# Minibinder substitutions against a Sordariomycetes lipocalin-like domain-containing protein

Target sequence: MRADNIIQALAGTYMLLNTSTTLNGVPVPDEAYGSNPSGQLIYTASGFMSATITSTDPEDRPENLTFPPAEGQSDADWANVAKHALCYAGPFSINPAVPLTETSGGVFHGPLTVAHVPSWVGRQQERNFTTYENGTLLLISSRRDGGNEGRLWWKRID

Starting binder sequence: DELDEDEKKFMKKLIKPALKRQKRLFKGNPEAFKDFLKKFFGNGFDPKKFGDLKMEDFLDFNN

A model of the two together, with the target as the first chain:
Amino acid sequence: MRADNIIQALAGTYMLLNTSTTLNGVPVPDEAYGSNPSGQLIYTASGFMSATITSTDPEDRPENLTFPPAEGQSDADWANVAKHALCYAGPFSINPAVPLTETSGGVFHGPLTVAHVPSWVGRQQERNFTTYENGTLLLISSRRDGGNEGRLWWKRID
Amino acid sequence: DELDEDEKKFMKKLIKPALKRQKRLFKGNPEAFKDFLKKFFGNGFDPKKFGDLKMEDFLDFNN
């Protein structure tokens, strides 16, 4: 498999369908996104990516906030919005340590040029991908020490 | 990889709620949701694989 061909195949805009987290194969709650997250993932043919995911639970999305913030808005409400969202962007590339097929492999997201978690800027995130249905469906997964696995299902919309 | 039959059933259970969530989020702007649905159903998506989902099933905003 050639990495260039896979980058071209991944390029597109994706709507988040669902997230799940398991601990040693057992489902556990998602502490950040809640039960009904919304999101968009973009990969470009030039090797860049952007991801934005938020909770849609009403308690995580107080409707009385503005941007920029106005005087009198609760710091606790803003902290809650920030704790239940994920946003970052930067280059992406194929991870050579993961076997690459036409439908599966590893990617690096990064080194990130912007990230909602400040310490992520300049670093990269490791993910595995699998495509289904001629690239219309995309599974992004991550595996961490201790047996945690995150799985995000995406549907191509362009 | 092709989805097996259990995976197809799982994806069907995910897609309908995801589209209903998007409809709720767009409640104040039904034209934006309609435009989004055109992109969702128009790009190689075969709704027969996922329980005969149709764009029209999600376009009722009159309630």

The target was a lipocalin-like domain-containing protein from Sordariomycetes, possibly a single domain of it. Its site comprised strand residues, including Met15, Leu17, Asn18, Thr130 to Tyr132, Leu137, Trp153 and Lys155, and loop residues, including Asn36, Pro37, Thr56, Thr103, Glu133, Ile157 and Asp158. The 63-residue binder met this surface with two helices and adjoining loops.

All structures and binding effects here were predicted by computation, and none was measured. A script chose the substitutions, and each mutant was compared with its parent, the best design up to that point.

## 1. p.Phe40Ile

Binder Phe40, in helix 2, rested against target Met15 and Lys155, and its backbone hydrogen-bonded to Lys155. Isoleucine was predicted to be harmful, so the starting design remained the parent. The mutant could not be placed reliably on the target; a shorter, branched side chain may have been unable to fill the ring's space.

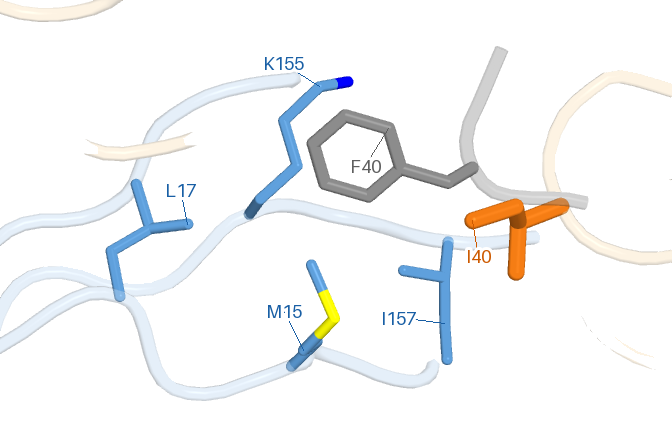
Binder p.Phe40Ile, with the old side chain in gray, the new one in orange and target Met15, Leu17, Lys155 and Ile157 in blue. Throughout, dashed lines are the polar contacts of just the one model drawn; the description keeps to bonds found in a majority of the models.

## 2. p.Asp1Tyr/p.Leu14Ile

Binder Asp1, in the N-terminal loop, hydrogen-bonded to target Thr103 and touched Tyr132, while Leu14 in helix 1 lay against target Asn18 and Trp153. The pair was predicted to be helpful, and this mutant became the parent.

Tyr1 gave up the Thr103 bond but contacted target Thr130 and Tyr132 and formed backbone-to-backbone hydrogen bonds with Thr131 and Glu133. Ile14 kept leucine's partners, and binder Leu3 reached target Leu137. Strand-like pairing plausibly secured the terminus, although neither substitution was tested alone.

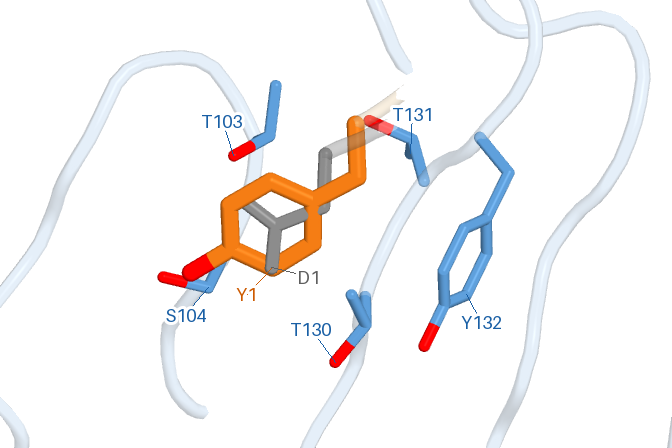
Binder p.Asp1Tyr with target Thr103, Ser104, Thr130, Thr131 and Tyr132.

## 3. p.Arg21His

From helix 1, binder Arg21 contacted target Asn36, Pro37 and Thr56, hydrogen-bonding to Asn36 and the backbones of Leu17 and Pro37. Histidine, predicted to be harmful, was not kept. It bonded to target Thr56 and the Asn36 backbone, but binder Leu3, Arg24 and Asn43 lost contacts. A rigid ring may have fitted these loops less easily than a flexible chain.

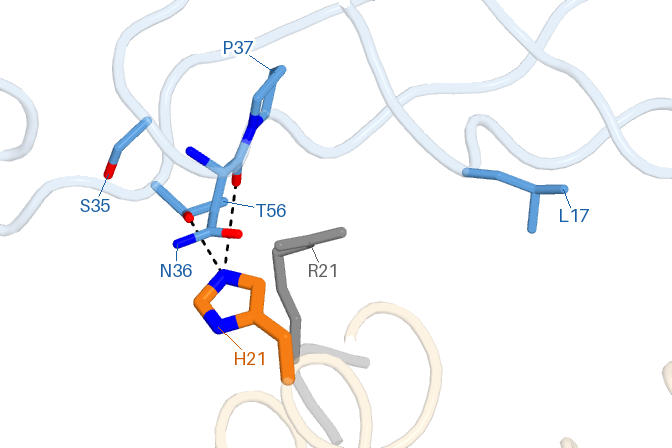
Binder p.Arg21His with target Leu17, Ser35, Asn36, Pro37 and Thr56.

## 4. p.Phe36Lys

Binder Phe36, in helix 2, leaned on target Met15. Lysine there was predicted to be very harmful, and the parent stood. No dependable binding arrangement emerged, probably because a charged amine is a poor partner for methionine's nonpolar side chain.

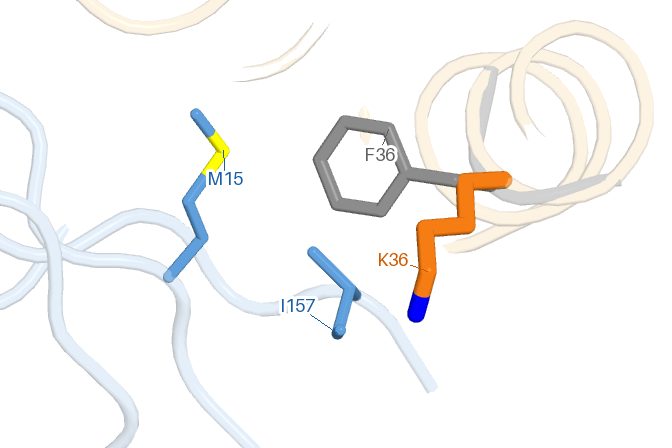
Binder p.Phe36Lys, laid onto the parent's pose, with target Met15 and Ile157.

## 5. p.Glu2Tyr/p.Phe40Asp

In the binder's N-terminal loop, Glu2 only grazed target Tyr132 and Glu133. Binder Phe40 now covered target Met15, Leu17 and Lys155. The combination was predicted to be strongly harmful and was discarded. Its position on the target was uncertain. Putting a carboxylate against a hydrophobic patch seemed the likelier cause, but Tyr2 could have contributed.

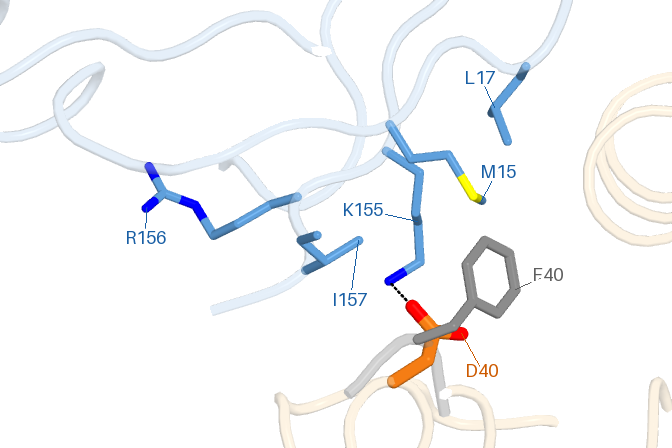
Binder p.Phe40Asp with target Met15, Leu17, Lys155, Arg156 and Ile157.

## 6. p.Asn43His

Binder Asn43, in the loop after helix 2, hydrogen-bonded to the backbone of target Ile157 and touched Asp158. Histidine was predicted to be harmless but no advance, leaving the parent in place. It lay along target Arg156 to Asp158 and made backbone-mediated hydrogen bonds with Lys155 and Asp158, while binder Leu19 reached target Met15. The added contacts brought no evident benefit.

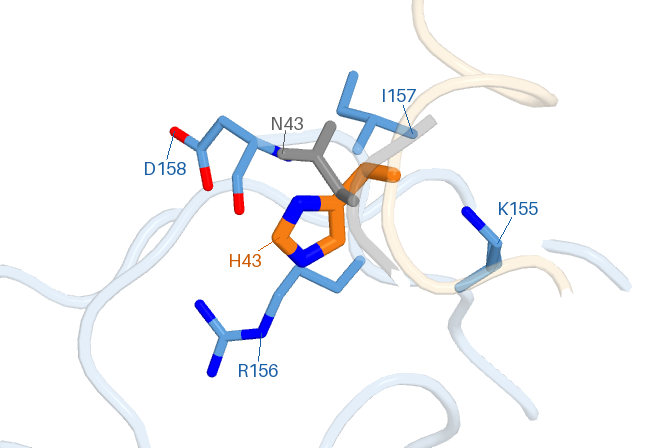
Binder p.Asn43His with target Lys155, Arg156, Ile157 and Asp158.

## 7. p.Arg21Val

Valine replaced binder Arg21, the hydrogen-bonding partner of target Leu17, Asn36 and Pro37. The predicted effect was neutral, and arginine stayed. Val21 touched target Asn36 and Thr56 without hydrogen bonds, and binder Gln22 gained contact with target Met15. Arginine's bonds thus appeared dispensable, perhaps because they barely repaid the cost of ordering and desolvating its long side chain.

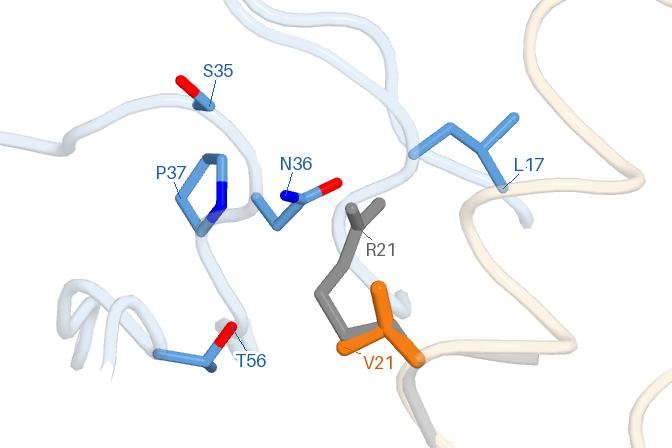
Binder p.Arg21Val beside target Leu17, Ser35, Asn36, Pro37 and Thr56.

## 8. p.Leu25Gln/p.Lys39Trp

Binder Leu25, in helix 1, sat against target Thr56, while Lys39 in helix 2 just brushed target Lys155 and Ile157. Together the substitutions were predicted to be harmful, and neither was retained. Gln25 still met Thr56, and Trp39 and binder Asn43 rested on Ile157, but binder Arg21 lost contact with Thr56. Poorer packing around that threonine was one possible cause; the substitutions' effects could not be separated.

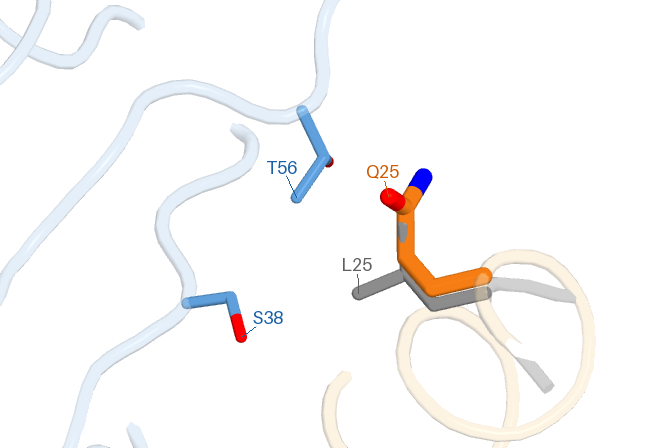
Binder p.Leu25Gln with target Ser38 and Thr56.

## 9. p.Arg21Phe

Phenylalanine took the place of binder Arg21 against target Asn36, Pro37 and Thr56. This was predicted to be very harmful, and the parent was unchanged. The ring scarcely reached Asn36 and Thr56, and binder Arg24 and Leu25 lost their hold on Thr56. Since valine was tolerated and histidine was not, ring shape seemed a better explanation than lost charge.

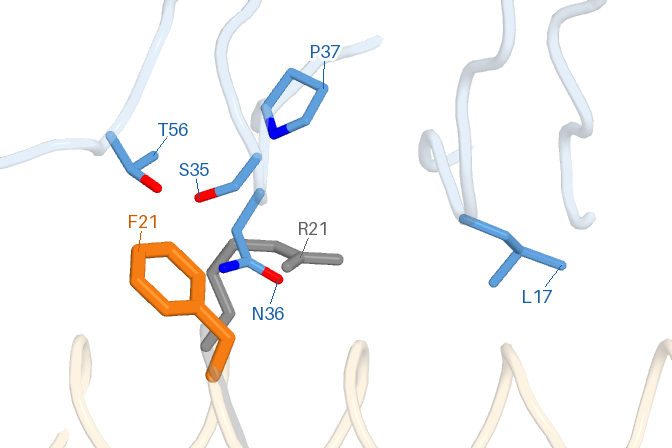
Binder p.Arg21Phe near target Leu17, Ser35, Asn36, Pro37 and Thr56.

## 10. p.Lys49Tyr

Binder loop residue Lys49 formed a salt bridge with target Glu133. Tyrosine was predicted to be harmful and was dropped. It touched Glu133 but could not complement its charge. That loss apparently outweighed new contacts from binder Leu19 to target Met15 and from binder Asn43 to target Lys155 and Ile157.

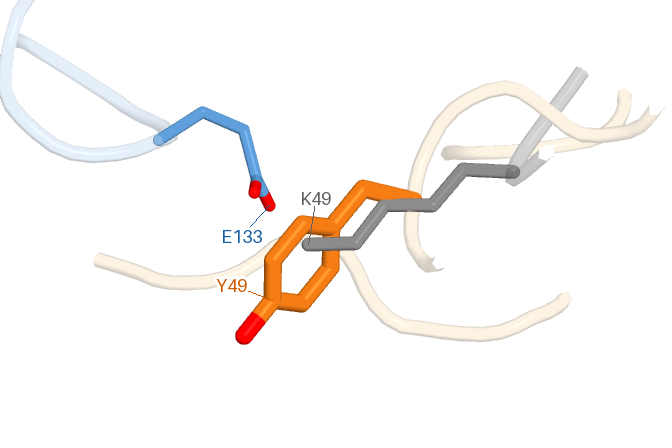
Binder p.Lys49Tyr with target Glu133.

## 11. p.Phe10Tyr

Binder Phe10, in helix 1, lay against target Trp153. Adding a hydroxyl was predicted to be harmless, without displacing the parent. Tyr10 preserved the aromatic contact and hydrogen-bonded to target Asn18. Such a bond may merely have replaced one to water.

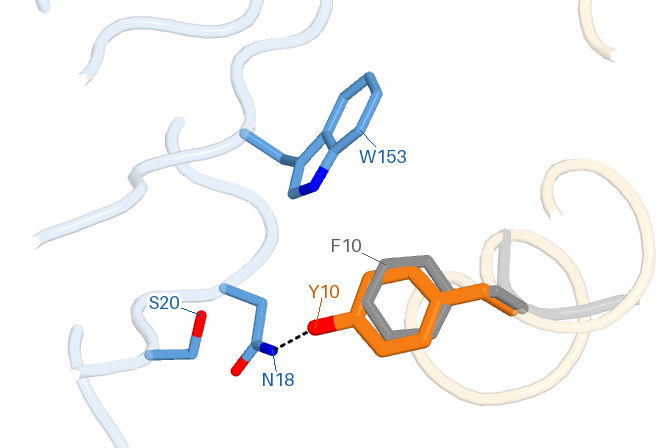
Binder p.Phe10Tyr with target Asn18, Ser20 and Trp153.

## 12. p.Leu3Asn/p.Arg21Gln

Binder Leu3, in the N-terminal loop, touched target Tyr132, Glu133 and Leu137, with a backbone hydrogen bond to Glu133. Binder Arg21 bonded to target Leu17, Asn36 and Pro37. Changing both was predicted to be severely harmful, so the parent remained. The mutant had no trustworthy placement. Given the tolerance for valine at 21, losing the nonpolar Leu3 was a plausible cause, though this pair could not establish it.

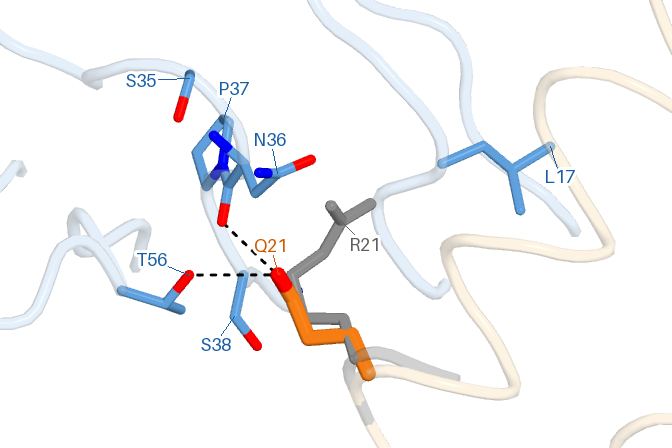
Binder p.Arg21Gln with target Leu17, Ser35 to Ser38 and Thr56.

## 13. p.Asn43Arg

Arginine replaced binder Asn43, which adjoined target Ile157 and Asp158. It was predicted to make little difference and was not adopted. Arg43 made much the same contacts as histidine had, while bringing its positive charge near target Arg156. Tolerance of both suggested that this position was permissive about its side chain.

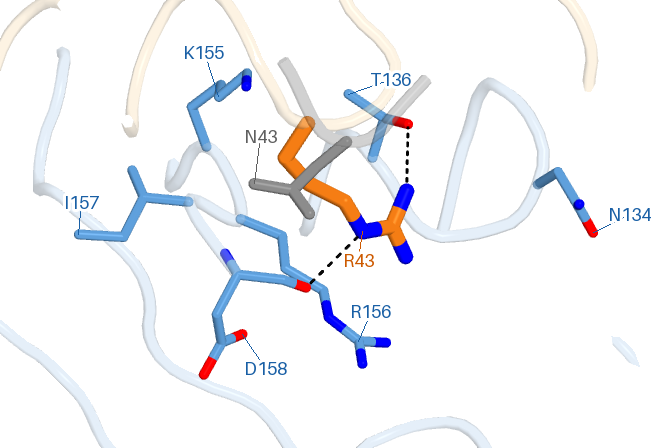
Binder p.Asn43Arg with target Asn134, Thr136 and Lys155 to Asp158.

## 14. p.Lys27Gln/p.Phe40Tyr

Binder loop residue Lys27 made a salt bridge with target Glu63, and binder Phe40 sat on target Met15, Leu17 and Lys155. Predicted to be highly harmful, the pair was set aside. No reliable complex was obtained. Burial of tyrosine's hydroxyl, loss of the salt bridge or both could have been responsible.

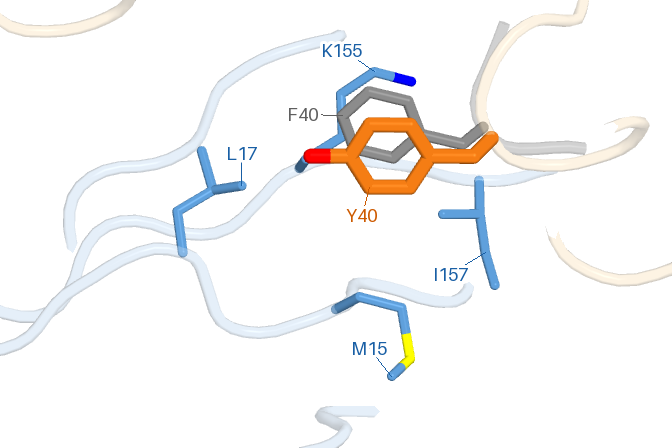
Binder p.Phe40Tyr with target Met15, Leu17, Lys155 and Ile157.

## 15. p.Ala18Phe

Binder Ala18, in helix 1, touched target Leu17. Enlarging it was predicted to be harmful, and alanine stayed. Phe18 still met Leu17, but binder Ile14 lost target Trp153, and binder Arg21 and Arg24 lost target Thr56. The ring probably wedged the helix away from the surface.

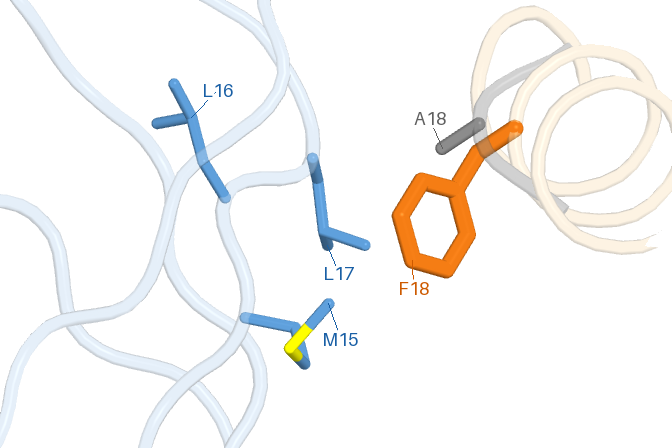
Binder p.Ala18Phe with target Met15, Leu16 and Leu17.

## 16. p.Met11Trp

Binder Met11, in helix 1, nestled against target Leu137 and Trp153. Tryptophan was predicted to be very harmful and was rejected. It kept those partners and added target Leu17 and Tyr132. However, binder Tyr1 lost its Thr130 contact and Thr131 backbone bond with the target, and binder Leu3 lost target Leu137. The bulky indole seemed to crowd out the binder's own N-terminus.

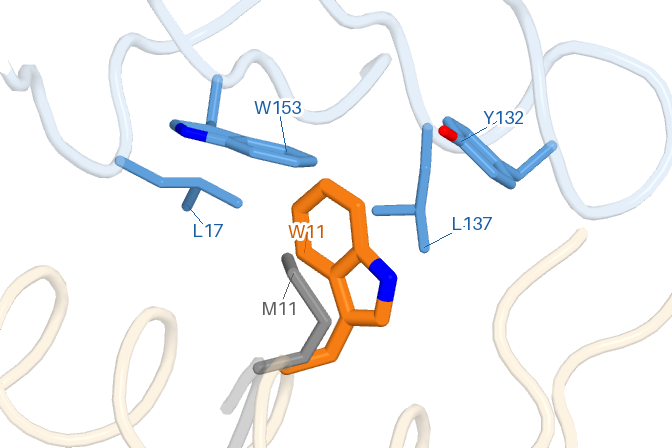
Binder p.Met11Trp with target Leu17, Tyr132, Leu137 and Trp153.

## 17. p.Tyr1Gln

Binder Tyr1 contacted target Thr130 and Tyr132 and paired its backbone with Thr131 and Glu133. Glutamine was predicted to be helpful, giving a new parent.

Gln1 preserved those interactions and hydrogen-bonded to target Thr103. Binder Glu7 gained packing and a hydrogen bond with target Tyr132, and binder Leu3 exchanged target Leu137 for Trp153. Glutamine may have combined the polar contact seen with aspartate and the backbone pairing seen with tyrosine.

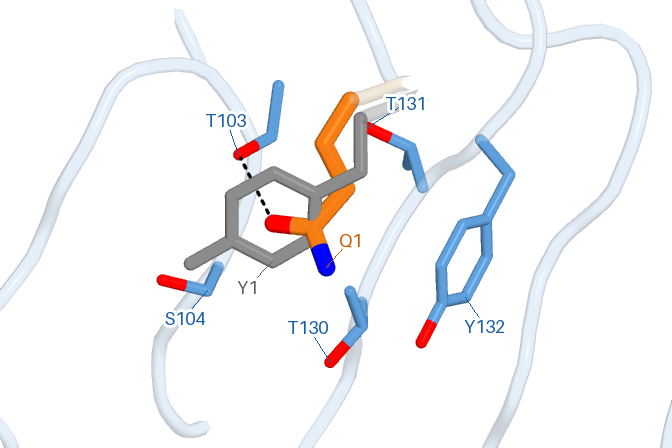
Binder p.Tyr1Gln with target Thr103, Ser104, Thr130, Thr131 and Tyr132.

## 18. p.Pro17Lys

Binder Pro17 lay within helix 1 and had no persistent contact with the target. Its replacement by lysine was predicted to be helpful and was carried forward.

Lys17 touched target Asn36, binder Ile14 and Ile15 gained contact with target Leu17, and binder Arg21 bonded to the backbone of target Leu16. The recently gained Gln1 and Glu7 hydrogen bonds disappeared, as did binder Leu3's contact with target Trp153. Proline lacks the amide hydrogen needed for helical bonding, so removing it probably let the helix settle more closely.

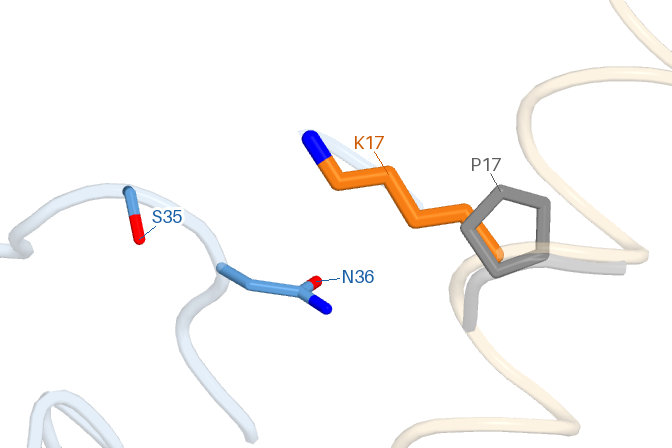
Binder p.Pro17Lys with target Ser35 and Asn36.

## 19. p.Leu3Thr

Binder Leu3 rested on target Tyr132 and Glu133, its backbone bonded to Glu133. Threonine was predicted to be strongly harmful, and leucine was retained. Thr3 made no lasting contact, and binder Gln1 came away from target Thr130, Thr131 and Tyr132. Binder Lys49 and Phe50 gained packing that did not compensate. Leucine's larger nonpolar side chain had probably anchored the whole terminus.

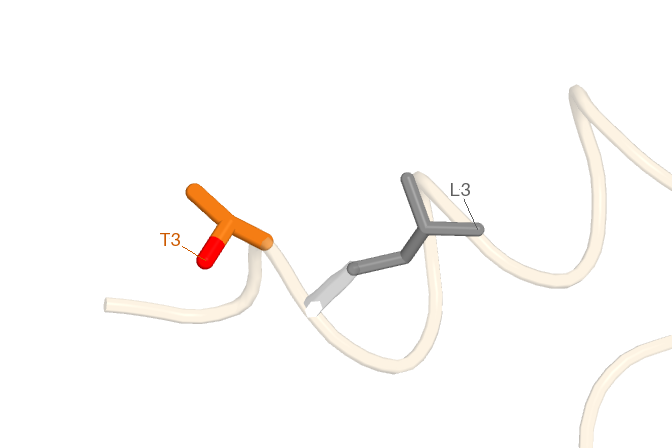
Binder p.Leu3Thr, with the parent laid onto the mutant's pose and no target residue near enough to draw.

## The resulting design

The best design was mutant 18, which carried p.Asp1Gln/p.Leu14Ile/p.Pro17Lys relative to the start. It was predicted to be far better than the starting design, and its interface was modelled with confidence.

Final binder sequence: QELDEDEKKFMKKIIKKALKRQKRLFKGNPEAFKDFLKKFFGNGFDPKKFGDLKMEDFLDFNN

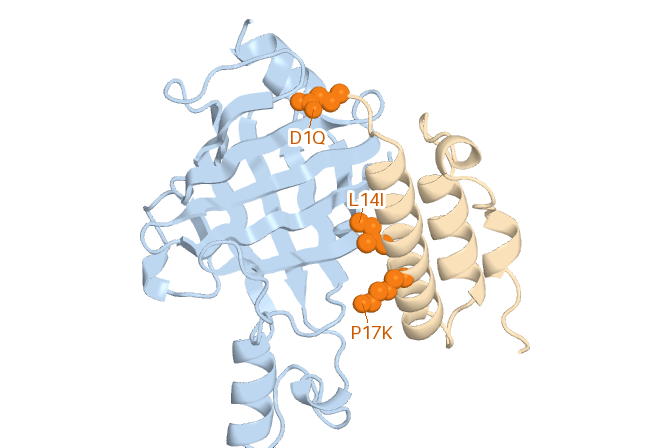
The final complex, with the target in pale blue, the binder in pale orange and side chains that differ from the start as orange spheres.

## What the predictions favored

The predictions favored a closely fitted nonpolar face over the target's strands. Binder Phe10, Met11 and Ile14 gathered around target Trp153, binder Ile15 and a small Ala18 met target Leu17, and binder Phe36 and Phe40 covered target Met15. Position 10 accepted either phenylalanine or tyrosine. Every mutant lacking Phe40 fared worse, although only isoleucine was tested alone.

Around that face, they favored glutamine at binder position 1, its backbone paired with target Thr131 and Glu133, supported by leucine at 3. Lysine was preferred to proline at 17, and a positive side chain at 49 suited target Glu133. Binder position 21 accepted arginine or valine, and 43 accepted asparagine, histidine or arginine.

They argued against rings at binder positions 11, 18 and 21, lysine at 36, a small polar residue at 3 and proline within helix 1. Extra contacts from a larger side chain were a poor trade when other binder residues lost theirs.